The target is a DUF2634 domain-containing protein from Eubacteriales.

Target sequence: MQDIKFDFNNSIIIKNNDVIKIEDNEQILQNIKIEMLTNEGDVFYDLEFGYSLYDFLHREINEMLIHEIRHRIITKLSRRPYVDSSSINIQSKQKTDKLIFNVRFYINEYFSEITLLLDRVKVEVI

Starting nanobody, numbered sequentially along the chain: QVQLQESGGGLVQAGGSLRLSCAVSGSTFSISDMGWYRQAPGKQREFVASILRSGGALYRDSVKGRFTISRDNAKNTVYLQMNSLKPEDTAVYYCNAFFYTGGEWSSSKVYWGQGTQVTVSS

The predicted pose of the binder on its target:
């Protein structure tokens, strides 16, 4: 049975739970992106929060570095119980002095895709 | 199609050793890296070790010096030698594998095995 609800706090019309679920998934995705830009130890109430990707910026780009970053991403995503670990797909490529990772996974049943760019000076998350 | 099969788990006393194996079948693509993760009841899955085709290996700090990862590329098999086992090593151990898919992008979908139980009693 699907009910129609009006919820002006969320600025949505709720015909069923799917709308509320979709907004929750978007908040989860934003939290993941924030974590990718965060160093472990910087969040005092959660010292394991953060991917510490800035640790990699001064490293020589080679297969070992790509390997390390890939497993860091899997490790951090897999800590989240609502992320389907079996759905994680990570593609990478190197362009001159940049590494580009395309990260695909499901949050519950919501498909998510993040592009991660690393160069010598910065981390970008799209 | 692609199947990862772990073996070698079991019950062992603290201080003992176990050797895990994981064989990969059903793929025509070359394997990029292989690894092991573990998950204890009520905890999140955590990285243990991984190894590149070329032999470069990564370890979780808490197992470094006690665990050794190796692979047999001809058999598409990865091994985890676990020495000096502690009760906190108790978990289901999952192997994983990445495949080269060709093209400009190098990567693959992560494939996981079904897991093998390791129990370390005090």
């Amino acid at each position: 049975m699907q009910d129609i609800k009006f919820d002006f706090n969320n600025s949505i019309i709720i015909k069923n739970n799917d709308v509320i679920k979709i907004e929750d998934n978007e908040q989860i995705l934003q939290n993941i992106k924030i974590e990718m830009l965060t160093n472990e130890g910087d969040v005092f109430y959660d010292l394991e929060f953060g991917y510490s990707l800035y640790d990699f910026l001064h490293r020589e780009i080679n297969e070992m570095l790509i390997h390390e970053i890939r497993h860091r991403i899997i490790t951090k995503l897999s800590r989240r119980p609502y992320v389907d670990s079996s759905s994680i797909n990570i593609q990478s490529k190197q362009k001159t002095d940049k590494l580009i990772f395309n990260v695909r996974f499901y949050i519950n049943e919501y498909f998510s895709e993040i592009t991660l760019l690393l160069d010598r000076v910065k981390v970008e998350v799209i | 199609q692609v199947q990862l099969q772990e073996s070698g788990g079991g019950l062992v006393q603290a201080g003992g050793s176990l050797r895990l194996s994981c064989a990969v079948s059903g793929s025509t693509f070359s394997i990029s890296d292989m690894g092991w993760y573990r998950q204890a009841p009520g905890k999140q899955r955590e990285f243990v070790a991984s190894i590149l085709r070329s032999g470069g290996a990564l370890y979780r700090d808490s197992v470094k010096g006690r665990f050794t990862i190796s692979r047999d590329n001809a058999k598409n098999t990865v091994y985890l030698q676990m020495n000096s086992l502690k009760p906190e090593d108790t978990a289901v151990y999952y192997c994983n594998a990445f495949f080269y898919t060709g093209g400009e992008w190098s990567s693959s979908k992560v494939y996981w095995g079904q897991g093998t139980q390791v129990t370390v009693s005090s």

All structures and binding effects described here are computed, not measured.

## Variant 1

Predicted affinity (glutamate in place of the binder's Asp33, tyrosine in place of Phe98, serine in place of Gly103, leucine in place of Ser106): a large decline from the starting design, which remains the template for further mutations.

The longer Glu33 keeps the salt bridge to target Arg70 but loses the hydrogen bond to target His71. Tyr98 gives up packing against target His71 and Ile74. Either loss could matter, but the mutations cannot be separated.

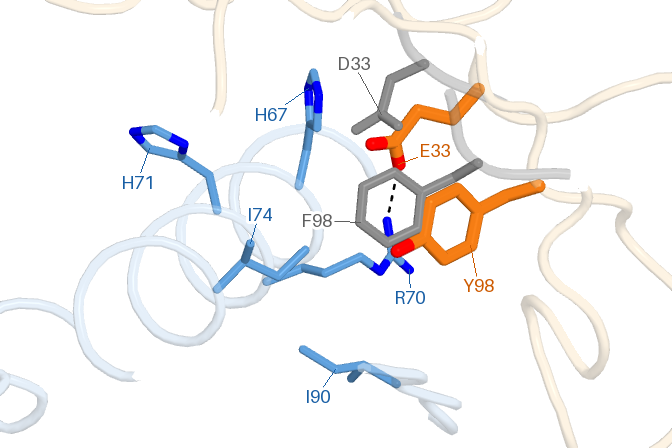
Glutamate in place of Asp33 and tyrosine in place of Phe98 near target Arg70, His71 and Ile74, with old side chains gray, new ones orange and target residues blue. Each close-up shows one of several predicted models, with close polar atoms joined by dashes; a bond that most other predictions lack is treated as absent in the text.

## Variant 2

Here glutamine in place of Ser50 and leucine in place of Phe98 sharply lower predicted binding. Both original residues touch target His71, and Ser50 hydrogen-bonds to target His67. The variant cannot be placed reliably, so its contacts offer no explanation.

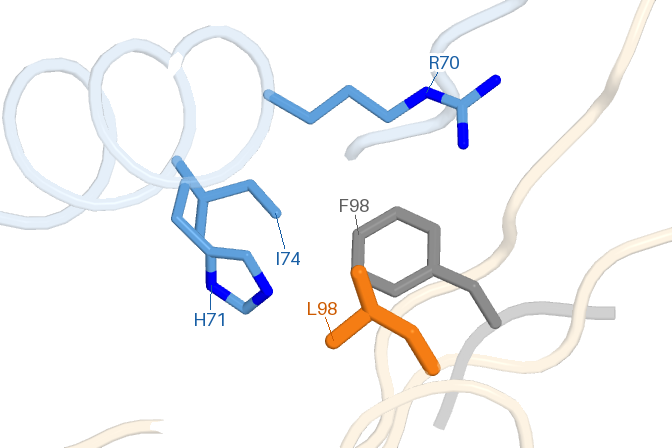
Leucine in place of Phe98, beside target Arg70, His71 and Ile74.

## Variant 3

The variant with aspartates in place of Ser50 and Leu52, serine in place of Trp105 and glycine in place of Ser106 is predicted to bind far worse. Its binding mode is uncertain. Plausible costs are negative charge near target Glu63 and removal of the indole that covers target Gln91 to Lys93, Ile100 and Asn102.

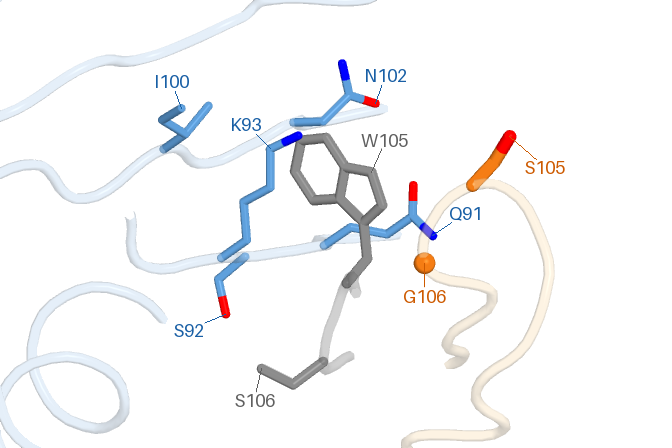
Serine in place of Trp105 and glycine in place of Ser106, overlaid on the template's pose near target Gln91 to Lys93.

## Variant 4

Predicted affinity (arginine in place of Leu52, aspartate in place of Ser107): a decline from the template. Arg52 keeps leucine's partners, while residue 107 leaves target Gln91 to pair with target Arg70. The binder also loses the Asp33 hydrogen bond to target His71 and Val110's packing against target Ile74, which may outweigh the new salt bridge.

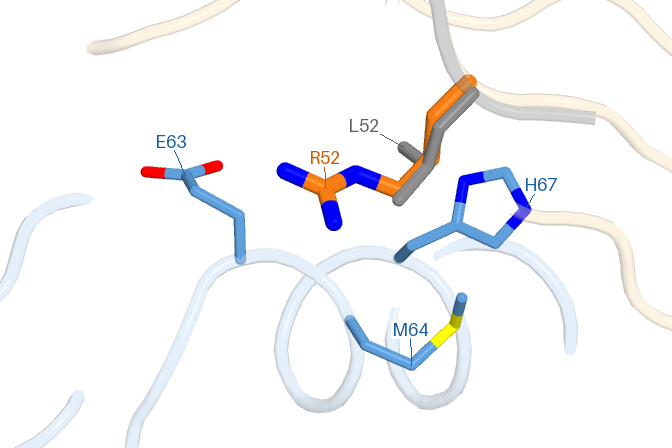
Arginine in place of Leu52, beside target Glu63, Met64 and His67.

## Variant 5

Here leucine in place of Phe98 and aspartate in place of Ser107 raise predicted binding, giving a new template. The smaller Leu98 retains hydrophobic contact with target Ile74 while releasing Arg70 and His71. Asp107 stays against target Gln91 and hydrogen-bonds to Asn89, and binder Ser54 gains a bond to target Glu63.

Both mutations appeared in earlier, weaker variants, suggesting that their companions caused those declines or that these two work best together.

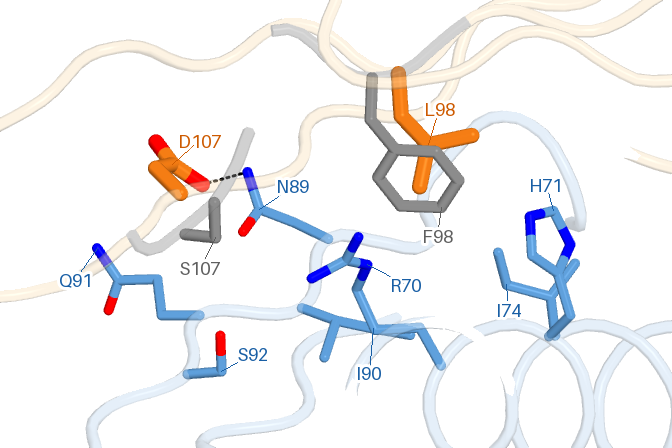
Aspartate in place of Ser107 and leucine in place of Phe98, near target Ile74, Asn89 and Gln91.

## Variant 6

The variant with threonine in place of Asp33 and histidine in place of Asn96 is expected to bind far worse. His96 settles against target His71, but the neutral Thr33 loses the salt bridge to target Arg70 and the hydrogen bonds to His67 and His71. New bonds elsewhere apparently cannot replace this network.

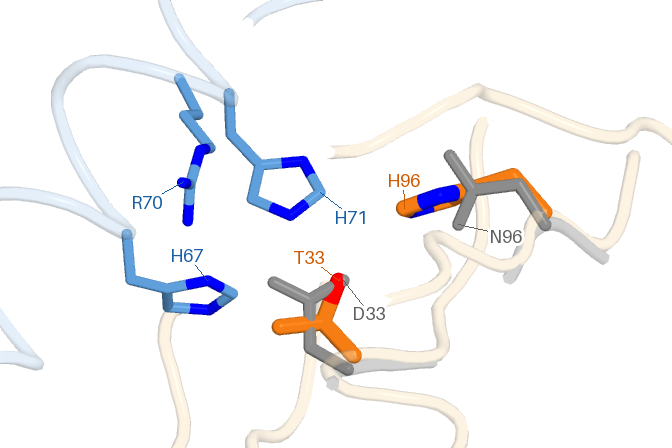
Threonine in place of Asp33 and histidine in place of Asn96, near target His67, Arg70 and His71.

## Variant 7

Predicted affinity (glutamine in place of Asp33, serine in place of Leu58): a steep decline from the template. No dependable structure emerges. Glutamine lacks the charge that pairs with target Arg70, and serine is probably too small to reproduce leucine's packing against target His67 and Glu68.

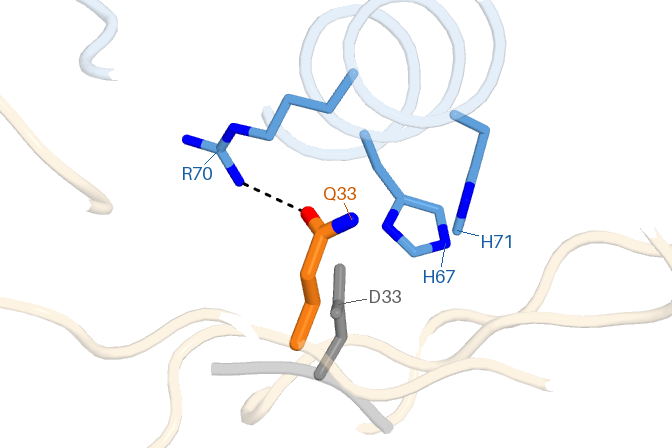
Glutamine in place of Asp33, near target His67, Arg70 and His71.

## Variant 8

Here isoleucine in place of Ser106 and alanine in place of Ser108 raise modelled binding, and both enter the template. Before and after, these positions form backbone hydrogen bonds with target Ser92 and Ile90, respectively. Such pairing along a strand needs no serine hydroxyl, but the unchanged contacts leave the gain unexplained.

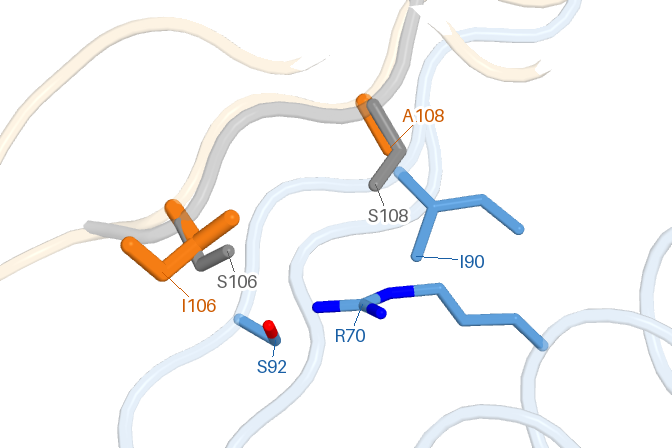
Alanine in place of Ser108 and isoleucine in place of Ser106, near target Arg70, Ile90 and Ser92.

## Variant 9

The variant with valine in place of Ile31 and glutamine in place of Ala108 is predicted to bind worse. Gln108 keeps the backbone bond to target Ile90 and adds packing and a hydrogen bond with target Arg70. Neither residue at position 31 consistently touches the target. The contacts do not account for the decline.

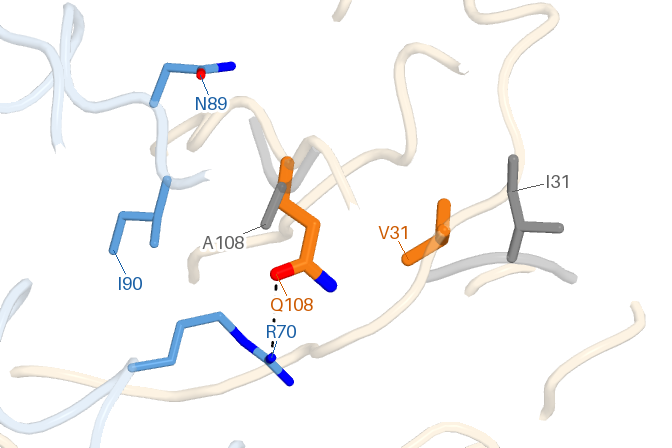
Glutamine in place of Ala108 and valine in place of Ile31, with target Arg70, Asn89 and Ile90.

## Variant 10

Predicted affinity (isoleucine in place of Ser30, glutamate in place of Tyr100, arginine in place of Gly102, glutamine in place of Ala108): an improvement over the template. All four are carried forward.

Binder Tyr100 had packed against and hydrogen-bonded to target Arg70. Gln108 now does both and adds a backbone hydrogen bond with target Asn89, while the other new residues make no lasting target contact. Glutamine may be more useful once tyrosine vacates the arginine, although no variant isolates this effect.

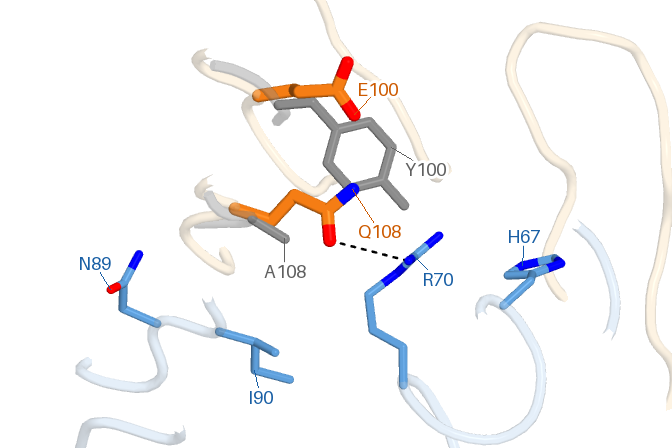
Glutamine in place of Ala108 and glutamate in place of Tyr100, with target Arg70, Asn89 and Ile90.

## Variant 11

Here threonine in place of Ser50 and leucine in place of Asp107 lower predicted binding. Leu107 still rests against target Gln91, but its nonpolar side chain cannot keep aspartate's hydrogen bonds to Asn89 and Gln91. Thr50 loses the bond to target His71. Either polar loss could contribute.

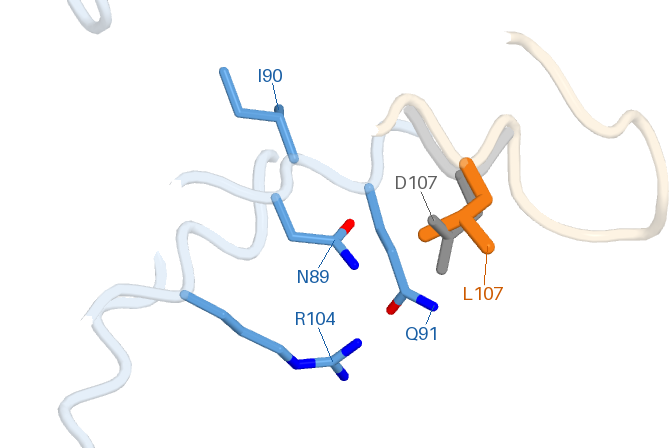
Leucine in place of Asp107, beside target Asn89 and Gln91.

## Variant 12

The variant with threonine in place of Ile30 and leucine in place of Phe99 is expected to bind about as well as the template, which is retained. Neither position engages the target steadily, before or after, consistent with the neutral result.

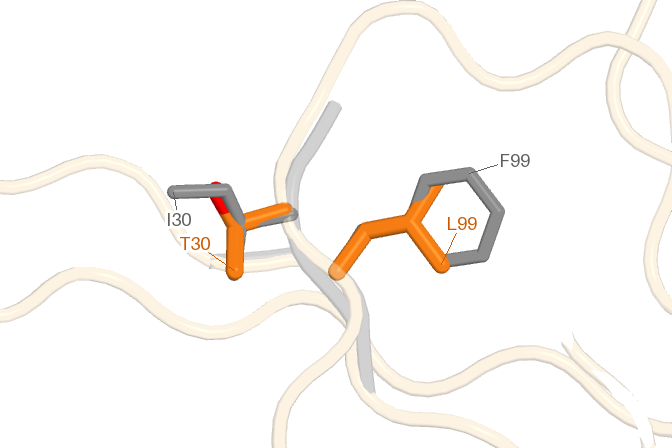
Threonine in place of Ile30 and leucine in place of Phe99, with no target residue near enough to show.

## Variant 13

Predicted affinity (lysine in place of Leu52, leucine in place of Val110): a large decline from the template. Lys52 forms no salt bridge with target Glu63 and shifts toward Met64. Leu110 preserves valine's contacts with target Ile74 and Ile88. However, binder Tyr37, Phe47 and Ser50 all lose interactions with target His71, suggesting that the longer side chains disturb the wider fit.

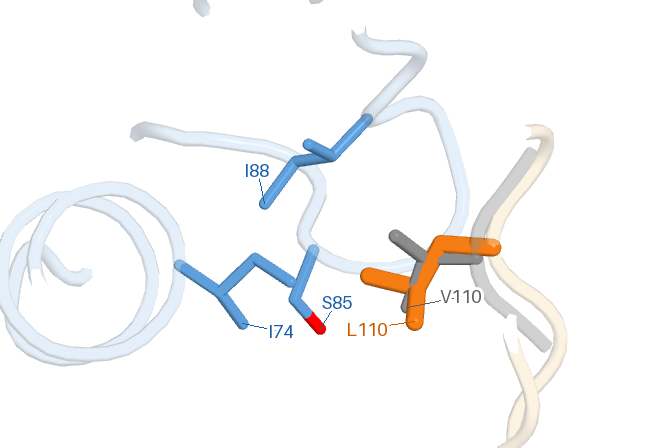
Leucine in place of Val110, beside target Ile74, Ser85 and Ile88.

## Variant 14

Here threonines in place of Ser54 and Ile106 keep predicted binding steady, and the template stands. Thr54 retains a hydroxyl and the hydrogen bond to target Glu63. Position 106 bonds to target Ser92 through its backbone, which may explain why threonine serves equally well.

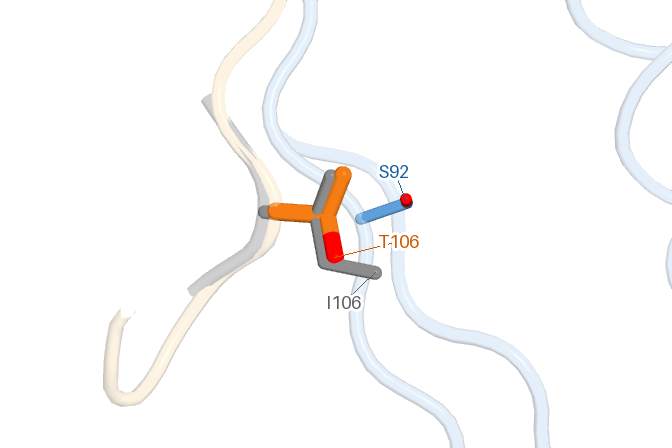
Threonine in place of Ile106, beside target Ser92.

## Variant 15

The variant with methionine in place of Leu52 and tyrosine in place of Asn96 is predicted to bind worse. Met52 adds contact with target Met64, whereas Tyr96 finds no stable partner on the target. Binder Asp33, Tyr37 and Ser50 all lose their hydrogen bonds to target His71, a likely source of the decline.

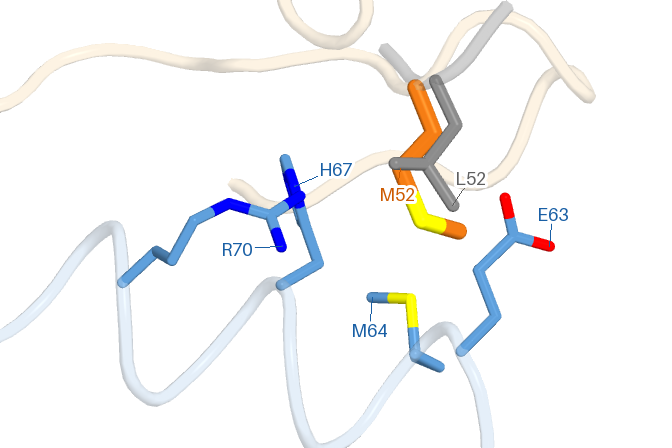
Methionine in place of Leu52, near target Glu63, Met64 and His67.

## Variant 16

Predicted affinity (aspartate in place of Ser50, arginine in place of Trp105): a steep decline from the template. The modelled complex is too uncertain to interpret. A carboxylate may suit the site at target His67 and His71 poorly, and arginine would replace a broad aromatic surface with positive charge beside target Lys93.

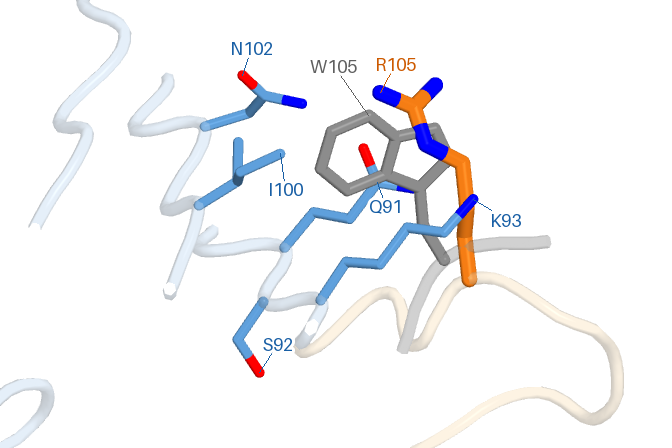
Arginine in place of Trp105, near target Gln91, Lys93 and Ile100.

## Variant 17

Here aspartate in place of Ser50 and threonine in place of Ile106 greatly lower predicted binding. Thr106 keeps its backbone bond and was tolerated in variant 14, so Asp50 is the probable cause. It bonds to target His67 but loses contact with His71, and binder Asp33 also loses its His71 hydrogen bond. The site appears to favor a small, neutral serine.

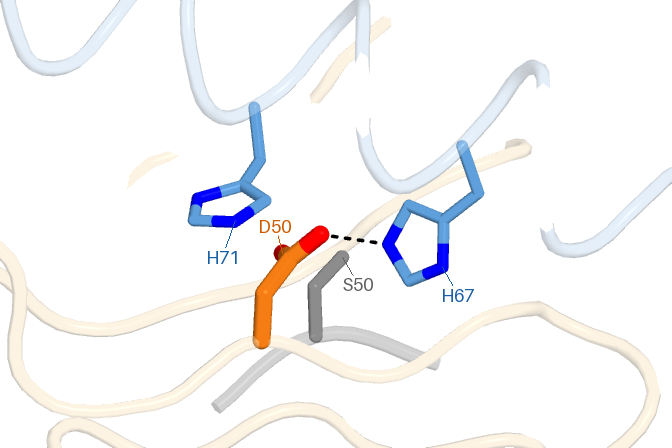
Aspartate in place of Ser50, beside target His67 and His71.

## Variant 18

The variant with glutamate in place of Asp33, glycine in place of Glu104, serine in place of Asp107 and alanine in place of Gln108 is expected to bind far worse. Gly104 forfeits the salt bridge to target Lys93, Ser107 the bond to target Asn89, and Ala108 the contacts with target Arg70. Glu33 keeps aspartate's polar partners, so the other losses may add up, though its extra length could also matter.

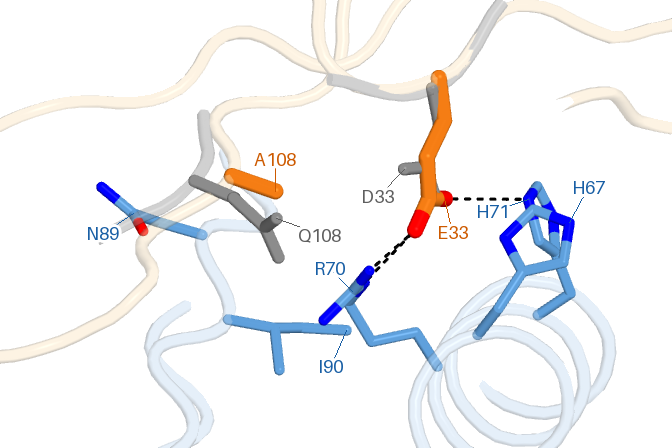
Alanine in place of Gln108 and glutamate in place of Asp33, near target Arg70, His71 and Asn89.

## What the predictions favor

Variant 10 is the best design, with a confidently modelled interface and far better predicted binding than the starting nanobody.

Final sequence: QVQLQESGGGLVQAGGSLRLSCAVSGSTFIISDMGWYRQAPGKQREFVASILRSGGALYRDSVKGRFTISRDNAKNTVYLQMNSLKPEDTAVYYCNALFETRGEWIDQKVYWGQGTQVTVSS

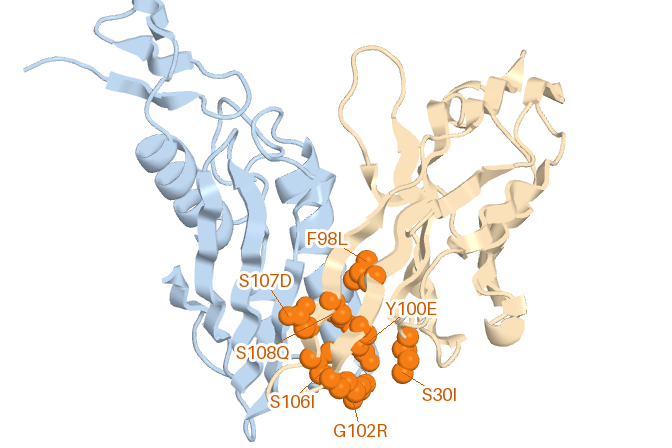
The final complex, with the target pale blue, the binder pale orange and side chains that differ from the start as orange spheres.

Against the target's helix, the predictions favor a short acid at binder position 33 to pair with target Arg70, and a small hydroxyl at position 50 to join Tyr37 and Phe47 around target His71. Leucines at binder positions 52, 58 and 98 supply packing, with Val110 and Trp112 also covering target Ile74. Serine or threonine at 54 reaches target Glu63.

Along the target's strand, they favor backbone pairing through binder positions 106, 108 and 110, a large aromatic residue at 105, and acids at 104 and 107 facing target Lys93 and Asn89. Glutamine suits position 108 in the company of variant 10's other mutations.

The changes to avoid are replacing binder Asp33, Leu52 or Trp105, enlarging or charging Ser50, and loosening the hydrogen bonds around target His71. Because the mutations came in groups, these preferences are inferences from recurring patterns in predicted binding.